# A nanobody against a Legionellales sulfurtransferase, one mutation at a time

The target is a sulfurtransferase from a Legionellales bacterium: MIKEISSSEAYGILQESVDAVLIDVRTKMEYEYVGHPKDSIHIALKEPPEWKTFSSFVHDVSSLLKEKFPDVGDLPSIKIFLICRSGKRSSEAALLLEADGYKYLFNVYDGFEGDKNINGHRNLINGWRFSNLPWEQN

The starting binder is a 113-residue nanobody: EVQLVESGGGVVQPGGSLRLSCVASRIDVEYYRMAWYRQTPGNQRDWLATIWNDGDILYADSVKGRFTVSRDNAKNTVYLQMNSLRPEDTALYYCRDLTNNYWGQGTLVTVSS

Folding the sequences together gives this model.
């Protein structure tokens, strides 16, 4: 049910699909100040200081899908791409949505900033930014 | 060059158990996230579970409660303990270094009476 794809693969599918959305599940601060994929929608899974999954997360996704795709009668048929910093929170988000009946779930496993290298630095191995995909920051 | 070598596949009856191993070389499994996948003929590889460097583990719903991932950093090995095996678990099983995008060659598991 959940597909693990790279940021480059996700970008390619998103550019060619009409019933698809990229949801960034990072904190507001990460989304705004670190930057985010161009045209992504922000729905945080967790925020500091609690770092607990919001009970409203699945509802917020459903509300977004109804707003963005008003003519689609079957919301679970929409392709949902989930991205976070490096794939962990987006995996958790995908599992929650799968449990609610969503069928076409894609975890962007390398995330926005990607994994740390041996020296603890991100953006040097993989990730949306490393792959030179379109991104913005506020 | 990173190499990942899976082992422990074989033939087992329904309800049985197997333990798969993935031995890594040229990387330390403790620094990178590792995952297990499986593939049936004519299908894409299906994600089963991921273990992160901090020890957190997530499972696909299809295997949760039956499969357990563990890691032995001293042996540079990731394990997949498979219990309560079903005929639909018959597949080629792969480990993957998700961080650096390396795949093993796979080990075959056959569940049949």
């Amino acid at each position: 049910m959940i597909k693990e794809i790279s940021s480059s693969e996700a970008y390619g599918i998103l550019q060619e699909s009409v019933d698809a959305v990229l949801i960034d599940v990072r904190t507001k601060m990460e989304y705004e100040y670190v930057g985010h994929p161009k045209d992504s929608i922000h729905i945080a899974l967790k925020e500091p200081p609690e770092w607990k999954t919001f009970s409203s997360f699945v509802h917020d996704v459903s509300s977004l899908l109804k707003e963005k795709f008003p003519d689609v009668g079957d919301l679970p048929s929409i392709k949902i791409f989930l991205i976070c910093r490096s794939g962990k929170r987006s995996s958790e988000a995908a599992l929650l949505l799968e449990a609610d009946g969503y069928k076409y779930l894609f975890n962007v496993y390398d995330g926005f900033e990607g994994d740390k290298n041996i020296n603890g630095h991100r953006n040097l191995i993989n990730g949306w930014r490393f792959s030179n995909l379109p991104w913005e920051q506020n | 060059e990173v190499q990942l070598v899976e082992s422990g596949g074989g033939v087992v009856q329904p309800g049985g158990s197997l333990r798969l191993s993935c031995v890594a070389s040229r990387i330390d499994v403790e620094y990178y996230r590792m995952a297990w996948y499986r593939q049936t003929p004519g299908n894409q590889r299906d994600w089963l579970a991921t273990i992160w460097n901090d020890g957190d583990i997530l499972y696909a719903d299809s295997v949760k409660g039956r499969f357990t991932v563990s890691r032995d950093n001293a042996k540079n090995t990731v394990y997949l303990q498979m219990n309560s095996l079903r005929p639909e678990d018959t597949a080629l099983y792969y480990c993957r270094d998700l961080t650096n995008n390396y795949w093993g060659q796979g080990t075959l598991v056959t569940v049949s009476s």

Residues are numbered sequentially along each chain, not by an antibody scheme. The site includes a helical face of the target (K88, S91, E92, L95), strand residues near its N terminus (K3, E4), and loops carrying S86, Y109, D115, I118 and N126. The binder's CDR2 meets the helix, CDR1 and CDR3 meet the loops, and framework residues lie against the strand.

All structures and binding changes here are computational predictions, not observations. Each trial makes one mutation in the template, the best design so far, and is compared with it.

## CDR2 along the target helix

Trial 1. If Y to I at position 59 is applied to the binder, predicted binding falls sharply. Y59 only grazes target L95, yet the isoleucine variant cannot be confidently placed on the target. So faint a contact does not explain the loss; the tyrosine may instead support the nanobody's own structure.

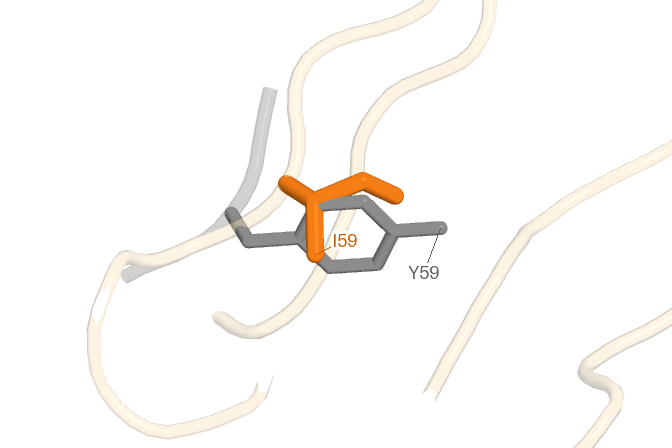
Y to I at position 59, with the old side chain gray and the new one orange; target residues, blue in close-ups, are too distant to appear here. Only one of the repeated predictions is pictured each time, with dashes for its possible hydrogen bonds; a bond that most other predictions lack is treated as absent in the text.

Trial 2. The mutation of L to H at position 58 boosts predicted affinity for the target. Leucine rests against target S91, E92 and L95. Histidine keeps those contacts, reaches target K88 and hydrogen bonds to S91. A ring with polar nitrogens probably suits this largely polar surface better than a pure hydrocarbon does. H58 enters the template.

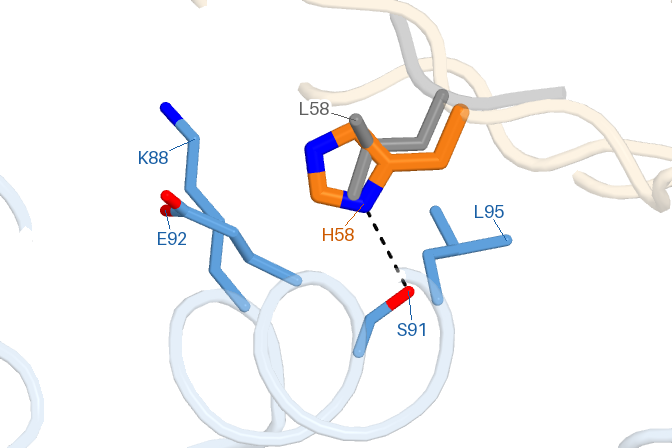
L to H at position 58, with target K88, S91, E92 and L95.

Trial 3. Once H to N at position 58 is introduced, the nanobody is predicted to become a much weaker binder. Histidine's packing along the helix and its bond to target S91 give way to an uncertain binding mode. Asparagine can also form hydrogen bonds, but it may be too small to cover the same surface. The template keeps H58.

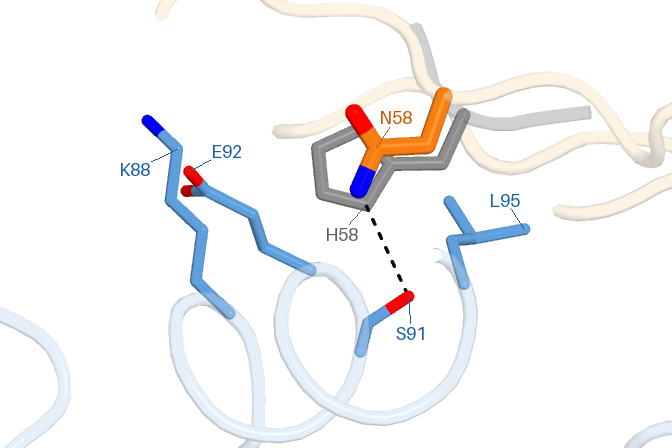
H to N at position 58, with target K88, S91, E92 and L95.

## CDR1 at the rim

Trial 4. What Y to I at position 31 does to modelled binding, relative to the template, is improve it. Tyrosine lies against target I118, whereas isoleucine hardly reaches it, and binder D56 stops packing against target K88 while keeping its salt bridge. These reduced contacts do not account for the gain, though the bulky ring may have been awkward here. I31 is carried forward.

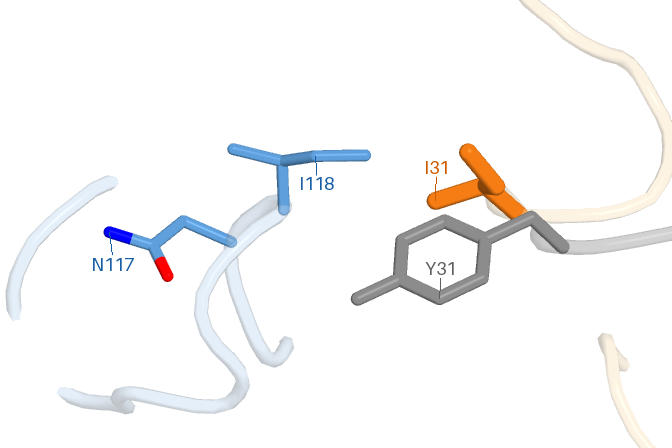
Y to I at position 31, with target N117 and I118.

## Around target K88 and the neighbouring loops

Trial 5. The calculations indicate that D to N at position 56 strongly disfavors complex formation. D56 forms a salt bridge with target K88, and the variant has no reliable placement. Asparagine keeps nearly the same shape without the charge, which suggests that the charge is what counts.

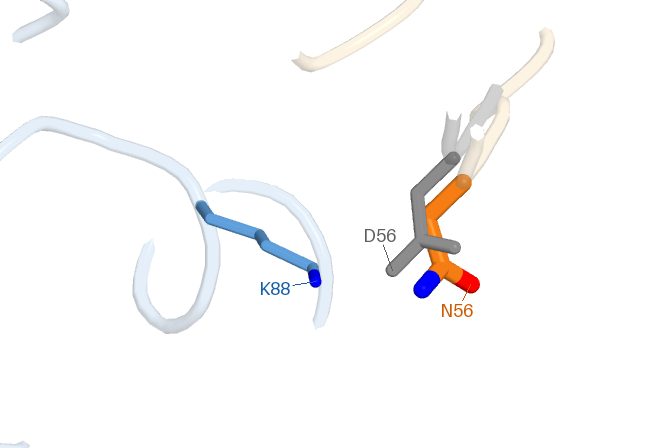
D to N at position 56, with target K88.

Trial 6. In this binder, W to V at position 52 greatly reduces predicted binding. Tryptophan presses against target K88 and S91; with valine, no convincing complex emerges. The broad indole ring can shelter the hydrocarbon stem of a lysine, which a short, branched side chain probably cannot.

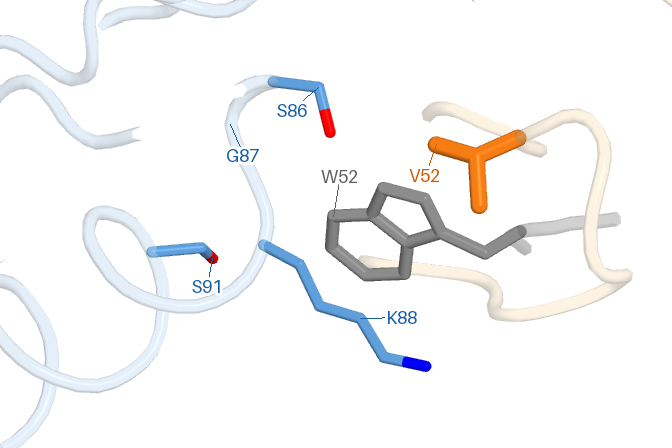
W to V at position 52, with target S86, G87, K88 and S91.

Trial 7. If R to I at position 33 is applied, binding is expected to drop steeply. This CDR1 arginine hydrogen bonds to the backbone of target S86 and Y109, leans on Y109 and forms a salt bridge with target D115. The variant's position is uncertain, plausibly because isoleucine offers these polar groups no partner.

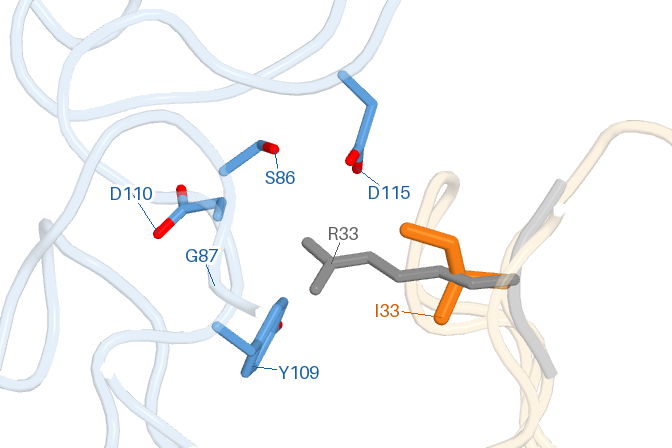
R to I at position 33, with target S86, Y109 and D115 among the residues drawn.

Trial 8. The mutation of H to Q at position 58 severely compromises computed affinity. Glutamine keeps the hydrogen bond to target S91 and adds one to the backbone of K88, but loses histidine's packing along the helix. Binder W52 also shifts from target S91 to G87, and binder D61 comes near the like-charged target E98. Together with the asparagine result, this suggests that hydrogen bonding cannot replace the fit of the ring.

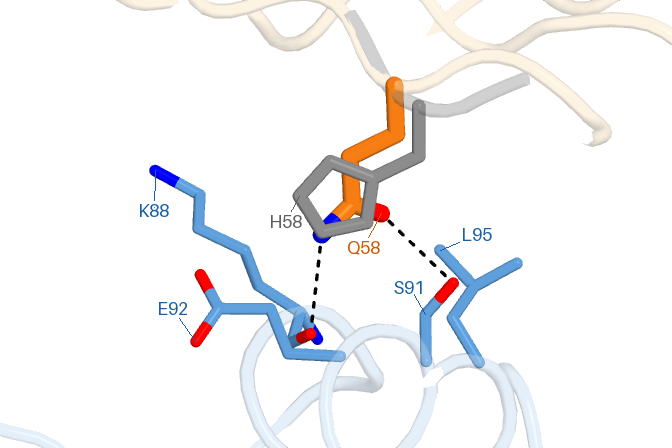
H to Q at position 58, with target K88, S91, E92 and L95.

Trial 9. Once D to S at position 54 is introduced, the design becomes a far weaker binder in the model. Like its CDR2 neighbour D56, D54 pairs with the positive charge of target K88. Serine is shorter and neutral, and the variant finds no dependable arrangement on the target. The lysine appears to need both aspartates.

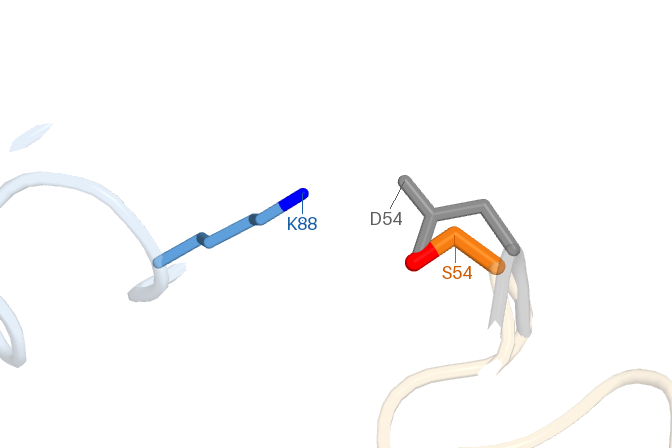
D to S at position 54, with target K88.

Trial 10. The predicted effect of W to L at position 52, relative to the template, is a large loss of binding. Tryptophan's contacts with target K88 and S91 again give way to a poorly defined complex. Leucine is larger than valine and still falls short, so the position probably calls for a wide, flat surface as well as hydrophobicity.

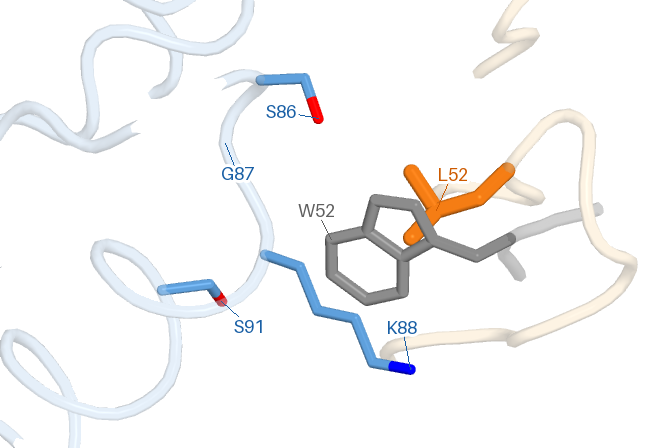
W to L at position 52, with target S86, G87, K88 and S91.

## CDR3 and CDR1 near target Y109 and D115

Trial 11. The calculations indicate that T to I at position 99 disfavors complex formation. This CDR3 threonine sits against target D115 and I125 and makes a backbone hydrogen bond with target N126. Isoleucine retains only the D115 contact, and new packing between binder W47 and target L95 does not compensate. A bulkier, nonpolar side chain may keep the loop from seating closely.

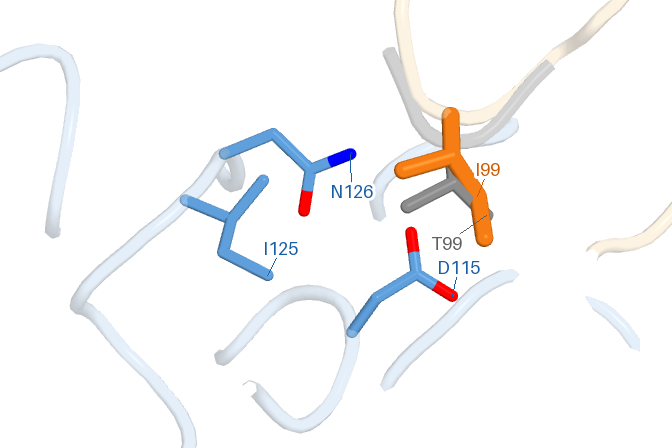
T to I at position 99, with target D115, I125 and N126.

Trial 12. In this binder, R to D at position 33 sharply reduces computed binding. Arginine pairs with target D115 and bonds to the nearby backbone, while the aspartate variant cannot be placed with confidence. The reversal would put a negative charge near D115, making repulsion a likely cause.

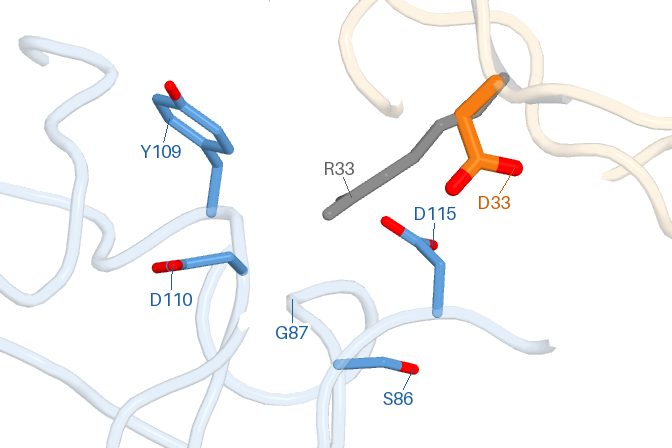
R to D at position 33, laid onto the earlier design's pose, with target S86, Y109 and D115 among the residues drawn.

Trial 13. If L to Q at position 98 is applied, predicted binding rises greatly. This CDR3 leucine rests on target Y109. Glutamine preserves that contact and adds a hydrogen bond to target E4 on the strand. Its methylene groups seem to do the packing while its amide supplies a donor for the carboxylate. Q98 joins H58 and I31 in the template.

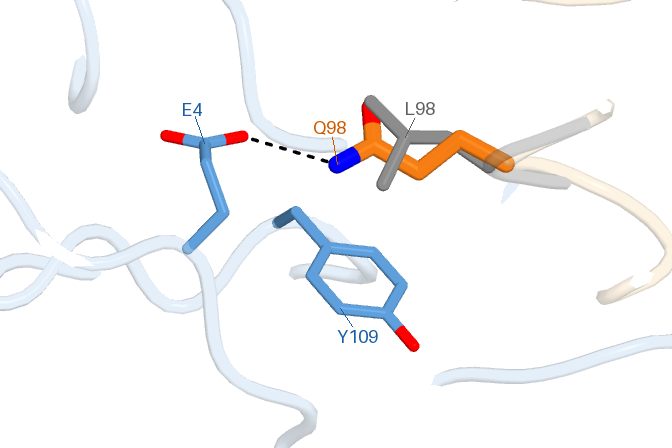
L to Q at position 98, with target E4 and Y109.

Trial 14. The mutation of I to P at position 31 leaves predicted affinity about the same. Isoleucine brushes target I118, and proline makes no lasting contact with the target. This fits the idea that the earlier gain comes from removing tyrosine more than from anything isoleucine touches. The template keeps I31.

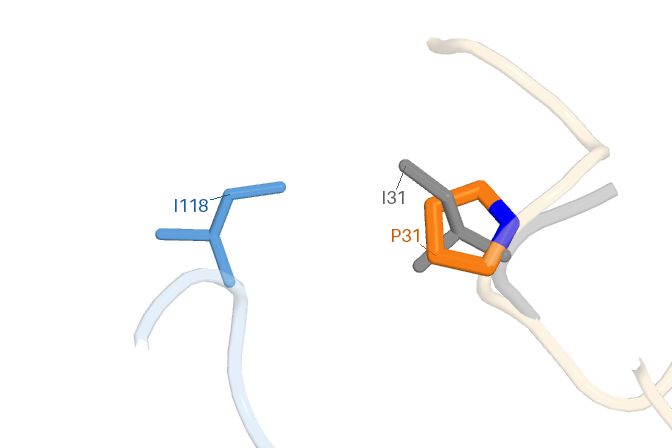
I to P at position 31, with target I118.

Trial 15. Once R to N at position 33 is introduced, the nanobody is predicted to be neither a tighter nor a weaker binder. Arginine's salt bridge, backbone bonds and packing on target Y109 are replaced by a hydrogen bond to target D115. Binder W52 gains contact with target G87, and binder W47 loses target I2. Unlike isoleucine or aspartate, asparagine has a side-chain donor for D115, which may be enough, although only this substitution is tried with Q98 present. R33 stays.

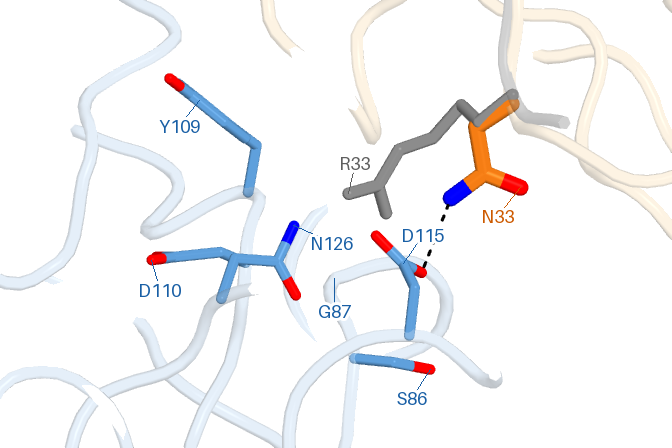
R to N at position 33, with target S86, Y109, D115 and N126 among the residues drawn.

## CDR2 positions 56 and 59

Trial 16. What Y to W at position 59 does to modelled binding is reduce it. Either ring only skims target L95, but with tryptophan, binder R33 no longer packs against target Y109, nor binder W52 against target S91. The larger ring may disturb the interface indirectly.

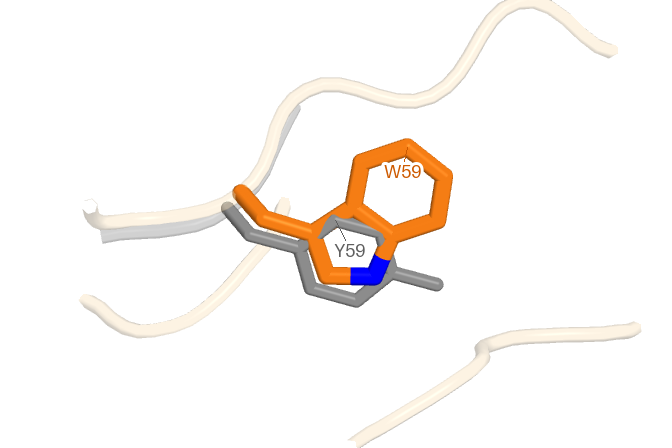
Y to W at position 59, with no target residue near enough to draw.

Trial 17. The calculations indicate that D to Y at position 56 strongly disfavors complex formation. Tyrosine cannot reproduce aspartate's salt bridge with target K88, and no trustworthy placement results. Its bulk may contribute, but the similar loss with asparagine points to the missing charge.

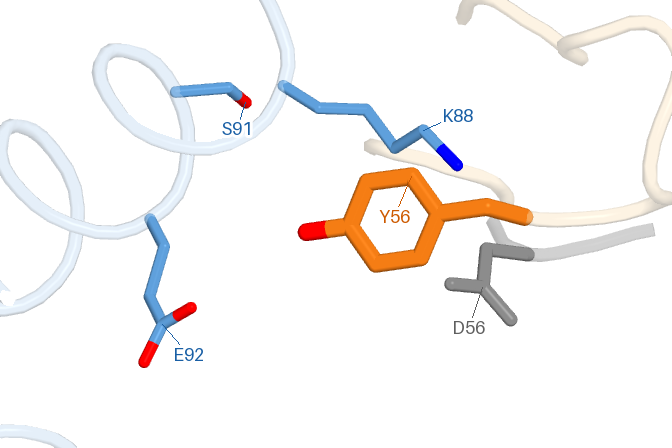
D to Y at position 56, with target K88, S91 and E92.

Trial 18. In this binder, Y to P at position 59 greatly reduces expected binding. Proline, like tyrosine, scarcely meets target L95, and binder W47 gains packing on that residue, so the contacts leave the loss unexplained. Proline removes the aromatic ring and constrains the backbone, which could distort the segment carrying binder H58.

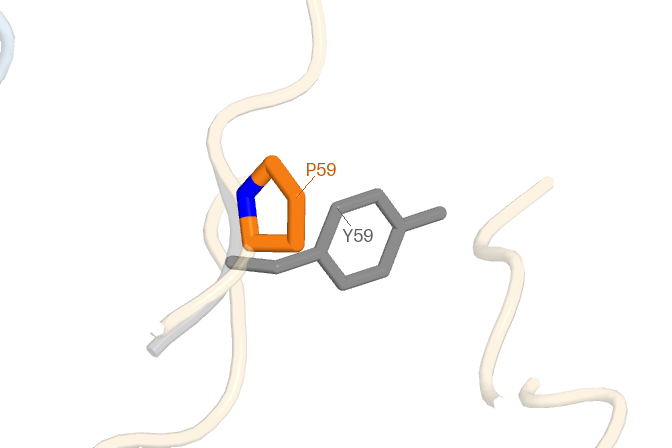
Y to P at position 59, with no target residue near enough to draw.

## The whole interface

The best design is the template from trial 13, predicted to bind far better than the starting nanobody. It carries Y to I at position 31, L to H at position 58 and L to Q at position 98, and its interface is modelled with confidence.

Its sequence is: EVQLVESGGGVVQPGGSLRLSCVASRIDVEIYRMAWYRQTPGNQRDWLATIWNDGDIHYADSVKGRFTVSRDNAKNTVYLQMNSLRPEDTALYYCRDQTNNYWGQGTLVTVSS

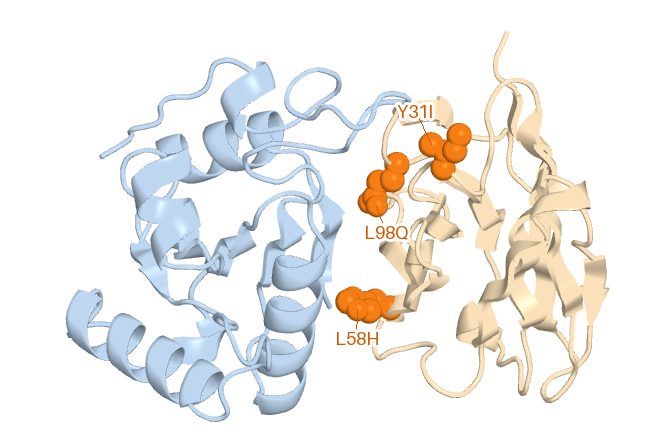
The final complex, with the target pale blue, the binder pale orange and the side chains that differ from the start as orange spheres.

Along the target helix, the predictions favor a binder that surrounds target K88 with negative charges at positions 54 and 56 and a broad aromatic ring at 52. At binder position 58 they favor histidine, which both packs against the helix and hydrogen bonds to target S91.

Across the loops and strand, they favor side chains that combine packing with hydrogen bonding. Binder Q98 links target Y109 and E4, and the small, polar T99 fits against target D115, I125 and N126. Binder position 33 appears to need a donor for target D115, either arginine or asparagine. Binder R96 on target Y109 and binder W47 on the strand also make contact, but their importance is untested.

At the rim, the predictions favor isoleucine or proline over tyrosine at binder position 31, and keeping tyrosine at 59 despite its faint contact. They argue against neutralizing 54 or 56, giving up the rings at 52 or 58, placing a hydrophobic or acidic residue at 33, and adding nonpolar bulk at 99.